Reading an antibody interface on an HPt domain-containing protein

The surface that the binder covers is one face of a small helical protein, an HPt domain-containing protein from Alphaproteobacteria. Most of it is helix, with a short loop joining in. Oily side chains form its middle, while acidic groups, a lysine and several small polar groups lie among them. The binder is an antibody Fv, a heavy-chain variable domain paired with a light-chain one. Everything below, shapes and outcomes alike, comes from computed structures judged at the binding interface, not from measurement; whether any design really binds is unknown.

Target sequence: MAFEEYKAEISLLLSQISGDPGNAHEIQMRLHTLFGTMRAEGLPVPEDLKTLEAELEESFGPAAPKT

Starting antibody, heavy and light chains: VH: EVQLVESGGGLVKPGGSLRLSCAASGFTISDYWMSWVRQTPEKRLEWVATISDGGGETYFPDSVQGRFTISRDNAKNSLYLQMNSLRAEDTAVYYCARHHFPVTPLGFGSWGQGTTVTVSS VL: DIVMTQTPLSLSVTPGQPASISCKSSQSLVNSYGGAYLNWYLQKPGQSPQLLIYLLAIRKSGVPDRFSGSGSGTDFTLKISRVEAEDVGVYYCLQNTFYPWTFGGGTKVEIK

The predicted pose of the binder on its target:
């Protein structure tokens, strides 16, 4: 998937965030998976989008630990 | 660190034109949605113009539509606001703003110091 | 255009006491996906505005957790659990959901 297609997916995910903690945790999980896919394809994850992940976590707590 | 430095403000008569510049550093301007926001002498904030991260889309409120143009120069990492047919109500401090995240216009995450435009006869 | 109405216009608070600022929109700010793009900004004296909260309730990095945003539909609130001297300035809400994007008129917060 080209970087522009990832940008479109990220934009769509962000448009779905609501103030509800359950929704926010679901979007956190989907962002985490998407960033993992980007890294696996050798694409950089922009630093400011990592900031979003951190801001969601600080505001709503961690989505779900899975190691 | 993200920095935005506006310039080009000044005193201009009604009907005149002025071009504002915003020099960006600490990030690549073409990765972000960029906007201009103005603050009137009464301290009200008004959104003025937005350009998408790819530059293919521009947006304006009706109050400036057809008079203002927003553009950028990726080689100079700079944003511009061309203001034509200026009116007294355009008097304000004009801020360059970067949206908080790449790819989306969610919030004005970084602001410059502003440049003052005064429209007076 | 969506009109954003802030109350109160000014607020004088004893240090350490809570403060609450209301922002009401003339229409629902909820988009077709259920998101509401409501921002809060603080302009400290002599400074440019700075983003505090976006997407209703998400704090920007570096914003203390004494700030919280909430609301639904047309009624939104910024709360400061314990006001400190550094919190002085004018607070603005912004609806960022529908063009044209529109700000509230501002709420000045002072320490008494």

Residues are numbered sequentially along each chain. In the starting design, heavy-chain D53 forms a salt bridge with target K7, and heavy-chain Y32 hydrogen-bonds to target D48. The third heavy-chain loop lies over the helices: F101 packs on target D48 and L52, P102 on D48 and L49, and T104 and L106 on L14. On the light chain, N31 and Y33 meet the target around S15, I58 packs on E55, L56 and F60, and S61 hydrogen-bonds to E55. Each design below is compared with the working design, the best one so far.

How would you classify heavy-chain T104→S / light-chain Y33→W: affinity-enhancing, affinity-reducing or neutral? Affinity-reducing, by prediction, so the working design stays as it is. T104 packs on target L14, and Y33 packs on L12, S15 and Q16. In the new design neither replacement side chain is placed with confidence. Tryptophan's extra bulk may be hard to fit beside S15, but the two changes come together, so the loss can't be assigned to either.

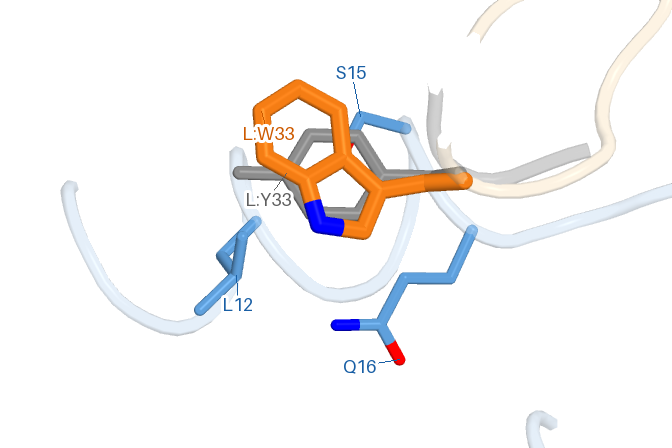
Light-chain Y33→W, laid onto the earlier design's pose, with the old side chain in gray, the new one in orange and target residues L12, S15 and Q16 in blue. In every panel, a dashed line is a polar contact in that particular model; the description keeps to bonds found in a majority of the models.

What does heavy-chain F101→S / light-chain L56→R do to the interaction with the target? It is predicted to loosen it, and the working design is kept. F101 packs on target D48 and L52, whereas L56 has only a marginal contact with G19. Neither new side chain has a dependable position in the model. Swapping a large oily group for a small polar one probably gives up packing near L52, though the arginine may share the blame.

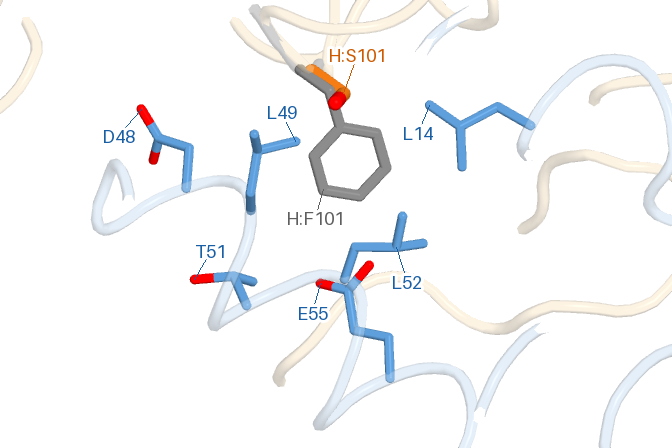
Heavy-chain F101→S, laid onto the earlier design's pose, near target residues D48, L49, T51, L52 and E55.

After light-chain Y37→H, does binding to the target go down? No, it is predicted to stay level, and Y37 remains in the working design. Tyrosine packs on target S15; histidine still does, and its side chain adds a hydrogen bond to the backbone of S15. Light-chain A36 also gains a backbone hydrogen bond with I17, while heavy-chain V103 loses its packing on I10. The gains and the loss may roughly cancel.

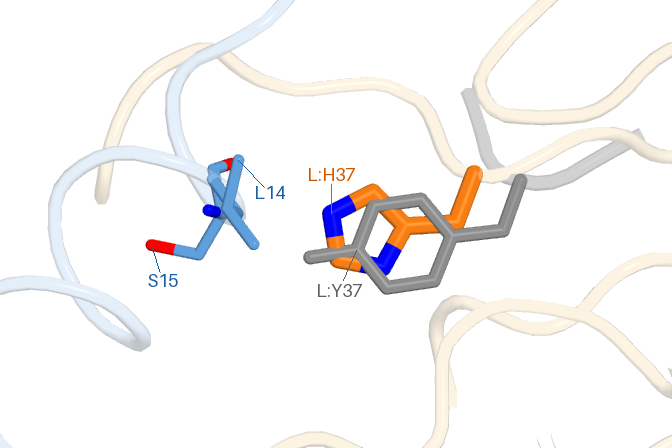
Light-chain Y37→H beside target residues L14 and S15.

Would you label light-chain I58→F a gain, a loss or neutral for binding? A loss, in the prediction, and I58 stays. Isoleucine packs on target E55, L56 and F60. Phenylalanine is oily too, yet the model finds no reliable position for it. A likely reason is size: the larger aromatic ring may not fit the space that isoleucine fills.

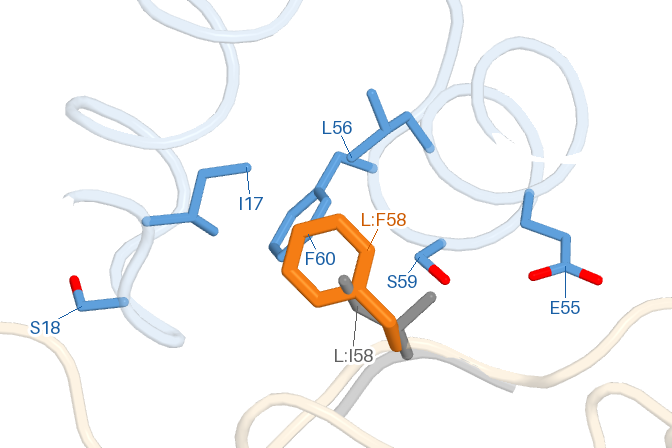
Light-chain I58→F near target residues I17, S18, E55, L56, S59 and F60.

Could heavy-chain F101→N weaken the interaction with the target? Yes, it likely does, according to the model, so F101 is retained. As the only change in this design, it speaks directly about the position. Phenylalanine's packing on target D48 and L52 is replaced by an asparagine whose placement is uncertain. Asparagine is polar, and it probably makes a poor partner for the oily L52.

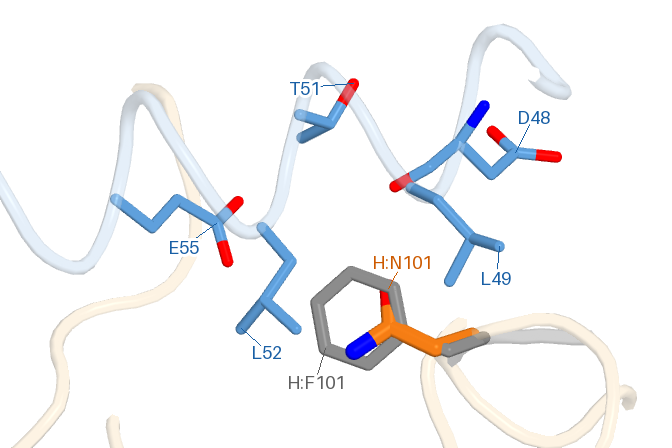
Heavy-chain F101→N, laid onto the earlier design's pose, near target residues D48, L49, T51, L52 and E55.

How would you classify heavy-chain T104→P / light-chain Y33→N? Affinity-enhancing, by prediction, and both changes enter the working design. T104 packs on target L14; P104 packs on L14 and also S11. Y33 packs on L12, S15 and Q16; N33 keeps only S15 but adds a hydrogen bond to it. Light-chain L56 now packs on S18 as well. A small polar side chain plausibly suits the polar S15, but this design doesn't show which change matters more.

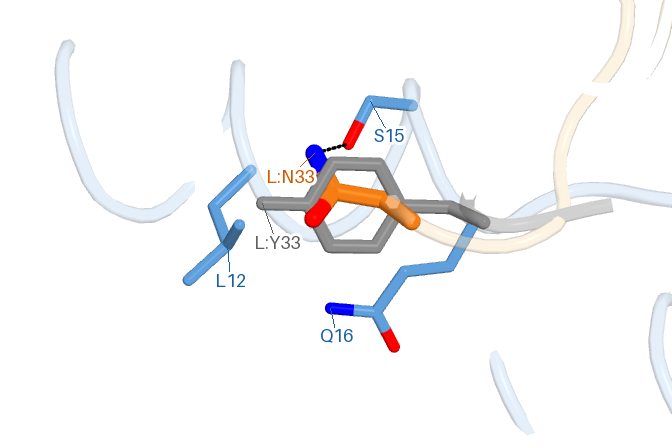
Light-chain Y33→N near target residues L12, S15 and Q16.

What does light-chain G35→L / S61→R do to the interaction? It is predicted to loosen it greatly, and the working design is unchanged. G35 shares a backbone-to-backbone hydrogen bond with target S15, and S61 bonds to E55 through both its backbone and its side chain while packing on it. Neither new side chain is placed with confidence. Arginine's positive charge might be expected to suit the acidic E55, so charge alone doesn't explain the result, and the two changes can't be separated here.

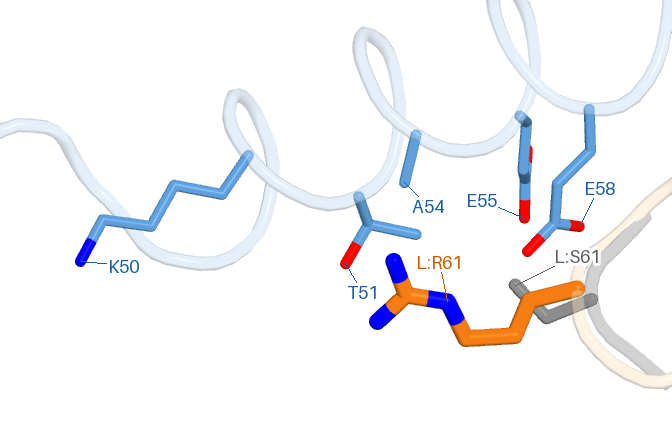
Light-chain S61→R near target residues K50, T51, A54, E55 and E58.

With light-chain G34→Y / S61→R, does binding go down? Yes, the prediction is that it does, and neither change is carried forward. G34 only brushes the target loop from S15 to S18, while S61 holds E55 as before. Tyrosine and arginine both end up without a trustworthy position. The large tyrosine may crowd the loop, or the arginine may disturb the bonds to E55; again the pair hides the cause.

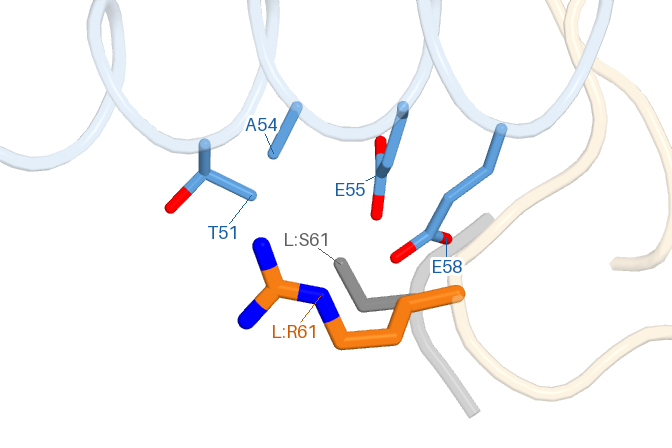
Light-chain S61→R near target residues T51, A54, E55 and E58.

Is light-chain G35→H, on its own, a gain, a loss or neutral? A loss, as modelled, so G35 stays. Glycine's contact is the backbone-to-backbone hydrogen bond with target S15. The model can't place histidine confidently. Glycine has no side chain, so a plausible reading is that the added bulk disturbs this close approach of the two backbones.

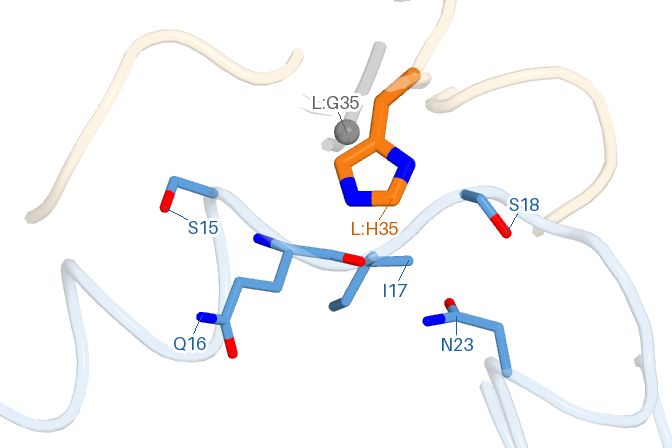
Light-chain G35→H near target residues S15, Q16, I17, S18 and N23.

Could light-chain G35→R / I58→V weaken the interaction? Yes, and by a large margin in the prediction; the working design keeps both original residues. G35 is bonded through its backbone to target S15, and I58 packs on E55, L56 and F60. Both replacements lack a settled position. Arginine is far bulkier than glycine, which may be the heavier burden, but valine is also a little smaller than isoleucine, and its share is unknown.

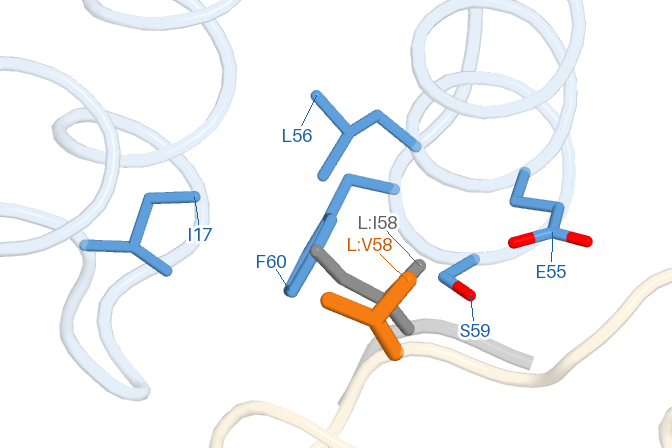
Light-chain I58→V near target residues I17, E55, L56, S59 and F60.

How would you classify light-chain G35→D? Affinity-reducing, by prediction, and glycine is kept once more. The same backbone hydrogen bond with target S15 is at stake, and aspartate's position is not resolved with confidence. Aspartate is smaller than histidine, so even a modest side chain seems unwelcome here, though its negative charge might also matter.

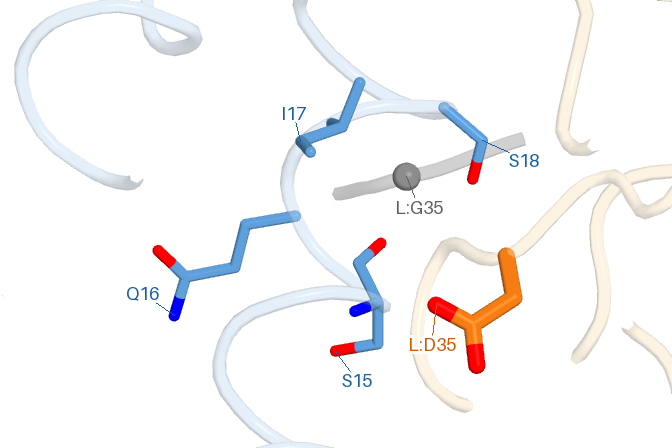
Light-chain G35→D near target residues S15, Q16, I17 and S18.

What does heavy-chain P102→L do to the interaction? It is predicted to tighten it, and L102 joins the working design. Proline packs on target D48. Leucine packs on D48 and P46, and its backbone hydrogen-bonds to D48. Heavy-chain Y32 also packs on D48 now. Leucine's larger oily side chain probably covers more of the surface, including the nonpolar P46.

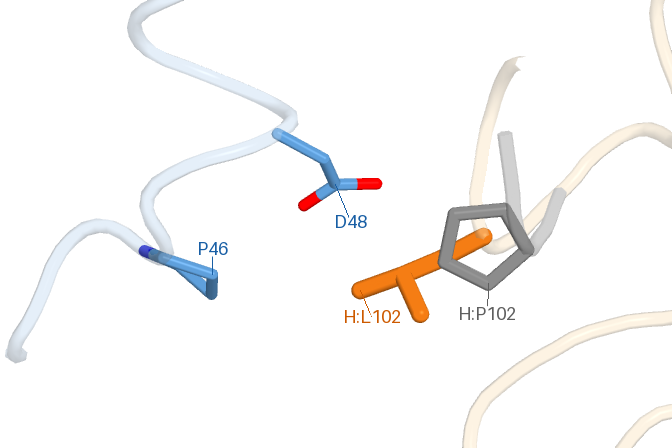
Heavy-chain P102→L near target residues P46 and D48.

After light-chain N33→W, does binding go down? Yes, it is expected to, so N33 stays. Asparagine hydrogen-bonds to target S15 and packs on it; tryptophan packs on L12 instead. Light-chain A36 loses its backbone bond with I17, L56 loses its packing on S18, and heavy-chain D53 comes near E4, which carries the same negative charge. Packing on one leucine probably doesn't repay these losses.

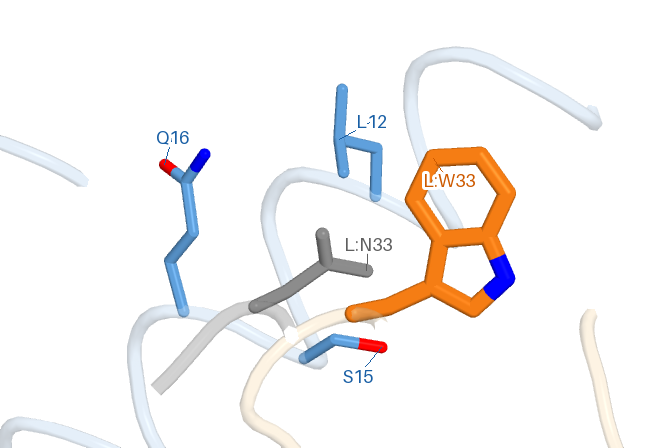
Light-chain N33→W near target residues L12, S15 and Q16.

Is heavy-chain P104→A a gain, a loss or neutral? Neutral, in the prediction, and P104 remains. Proline packs on target S11 and L14, while the smaller alanine only grazes S11. Elsewhere, heavy-chain L102 gains packing on K7 and V103 on L49. These new contacts may make up for what proline gave.

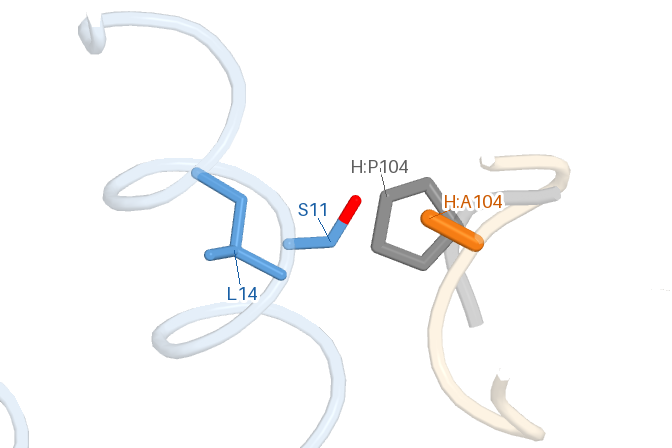
Heavy-chain P104→A near target residues S11 and L14.

Could heavy-chain F101→I weaken the interaction? Unlikely; the model expects it to strengthen, and I101 enters the working design. Isoleucine packs on the same target residues as phenylalanine, D48 and L52, and heavy-chain Y32 regains a hydrogen bond to D48. Isoleucine stays oily, unlike serine and asparagine, and its smaller size may suit the site better than the aromatic ring.

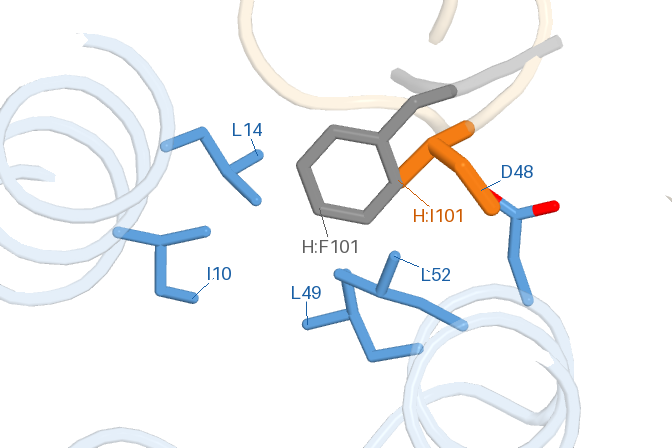
Heavy-chain F101→I near target residues I10, L14, D48, L49 and L52.

How would you classify heavy-chain L106→P? Neutral, by prediction, so L106 is kept. Leucine packs on target L14, and proline hardly reaches it. At the same time, the backbone of heavy-chain P104 gains a hydrogen bond to S11, which may offset the lost packing.

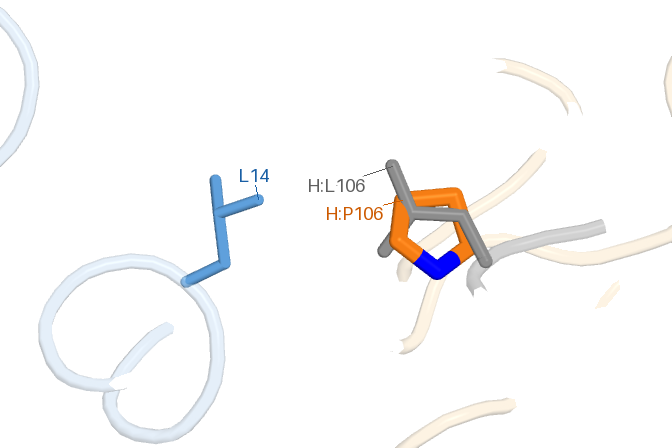
Heavy-chain L106→P beside target residue L14.

What does light-chain Y37→N / R59→N do to the interaction? It is predicted to tighten it, and both changes are carried forward. Y37 packs on target S15, but N37 has no steady contact. R59 hydrogen-bonds through its side chain to the backbone of E58 and through its own backbone to S59; N59 keeps only the bond to S59. Elsewhere, heavy-chain I101 gains packing on T51 and light-chain L55 on I17. Those gains may outweigh the direct losses, but the contacts don't fully explain the result or divide the credit.

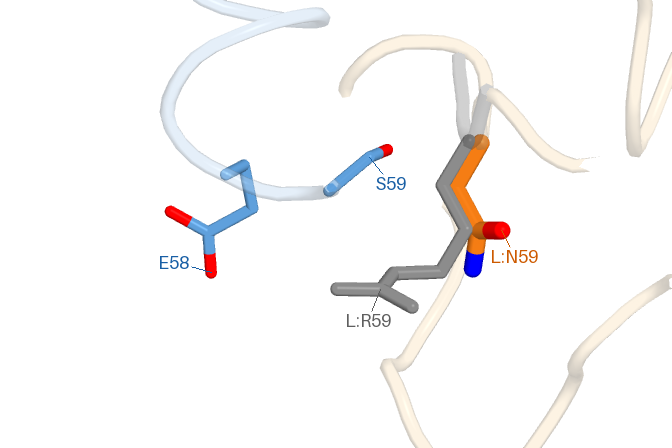
Light-chain R59→N near target residues E58 and S59.

This last working design is the best overall, and it is predicted to be far better than the start. It carries heavy-chain F101→I / P102→L / T104→P and light-chain Y33→N / Y37→N / R59→N.

Final antibody, heavy and light chains: VH: EVQLVESGGGLVKPGGSLRLSCAASGFTISDYWMSWVRQTPEKRLEWVATISDGGGETYFPDSVQGRFTISRDNAKNSLYLQMNSLRAEDTAVYYCARHHILVPPLGFGSWGQGTTVTVSS VL: DIVMTQTPLSLSVTPGQPASISCKSSQSLVNSNGGANLNWYLQKPGQSPQLLIYLLAINKSGVPDRFSGSGSGTDFTLKISRVEAEDVGVYYCLQNTFYPWTFGGGTKVEIK

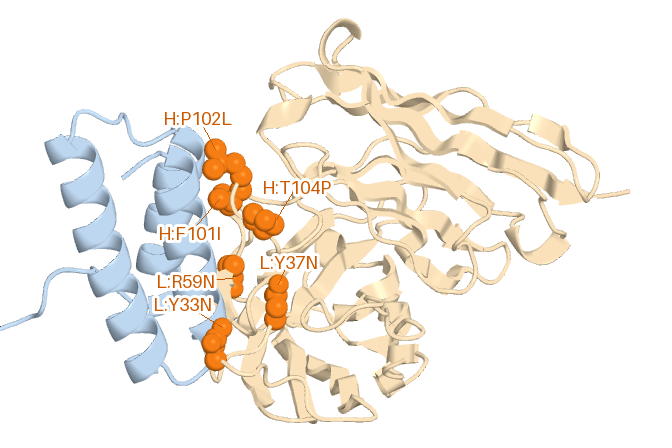
The whole final complex, with the target in pale blue, the binder in pale orange and the side chains that differ from the start as orange spheres.

What does this target want from a binder? Over the patch around D48 and L52, the predictions favor oily side chains of moderate size from the heavy chain: isoleucine at 101, where asparagine alone does worse, and leucine at 102. Beside them, Y32 bonds to D48 and D53 pairs its negative charge with K7; neither was varied, so their worth is inferred from contacts alone. Heavy-chain 104 and 106 look more tolerant, since alanine and proline, respectively, leave the prediction about level.

On the light chain, the predictions favor a small polar residue at 33, where asparagine bonds to S15 and tryptophan does worse. They favor glycine at 35, because histidine and aspartate each do worse alone, and leucine and arginine do much worse in company. Isoleucine at 58 suits the oily patch by L56 and F60; phenylalanine is too much there, while valine was never tested alone. Keeping serine at 61, with its bonds to E55, is the cautious choice, since arginine appears only in losing pairs. Position 37 tolerates histidine, and asparagine at 37 and 59 is favored only as a pair. What to avoid, then, is bulk near the S15 backbone, polar groups facing L52, and the assumption that a charge opposite to E55 must help.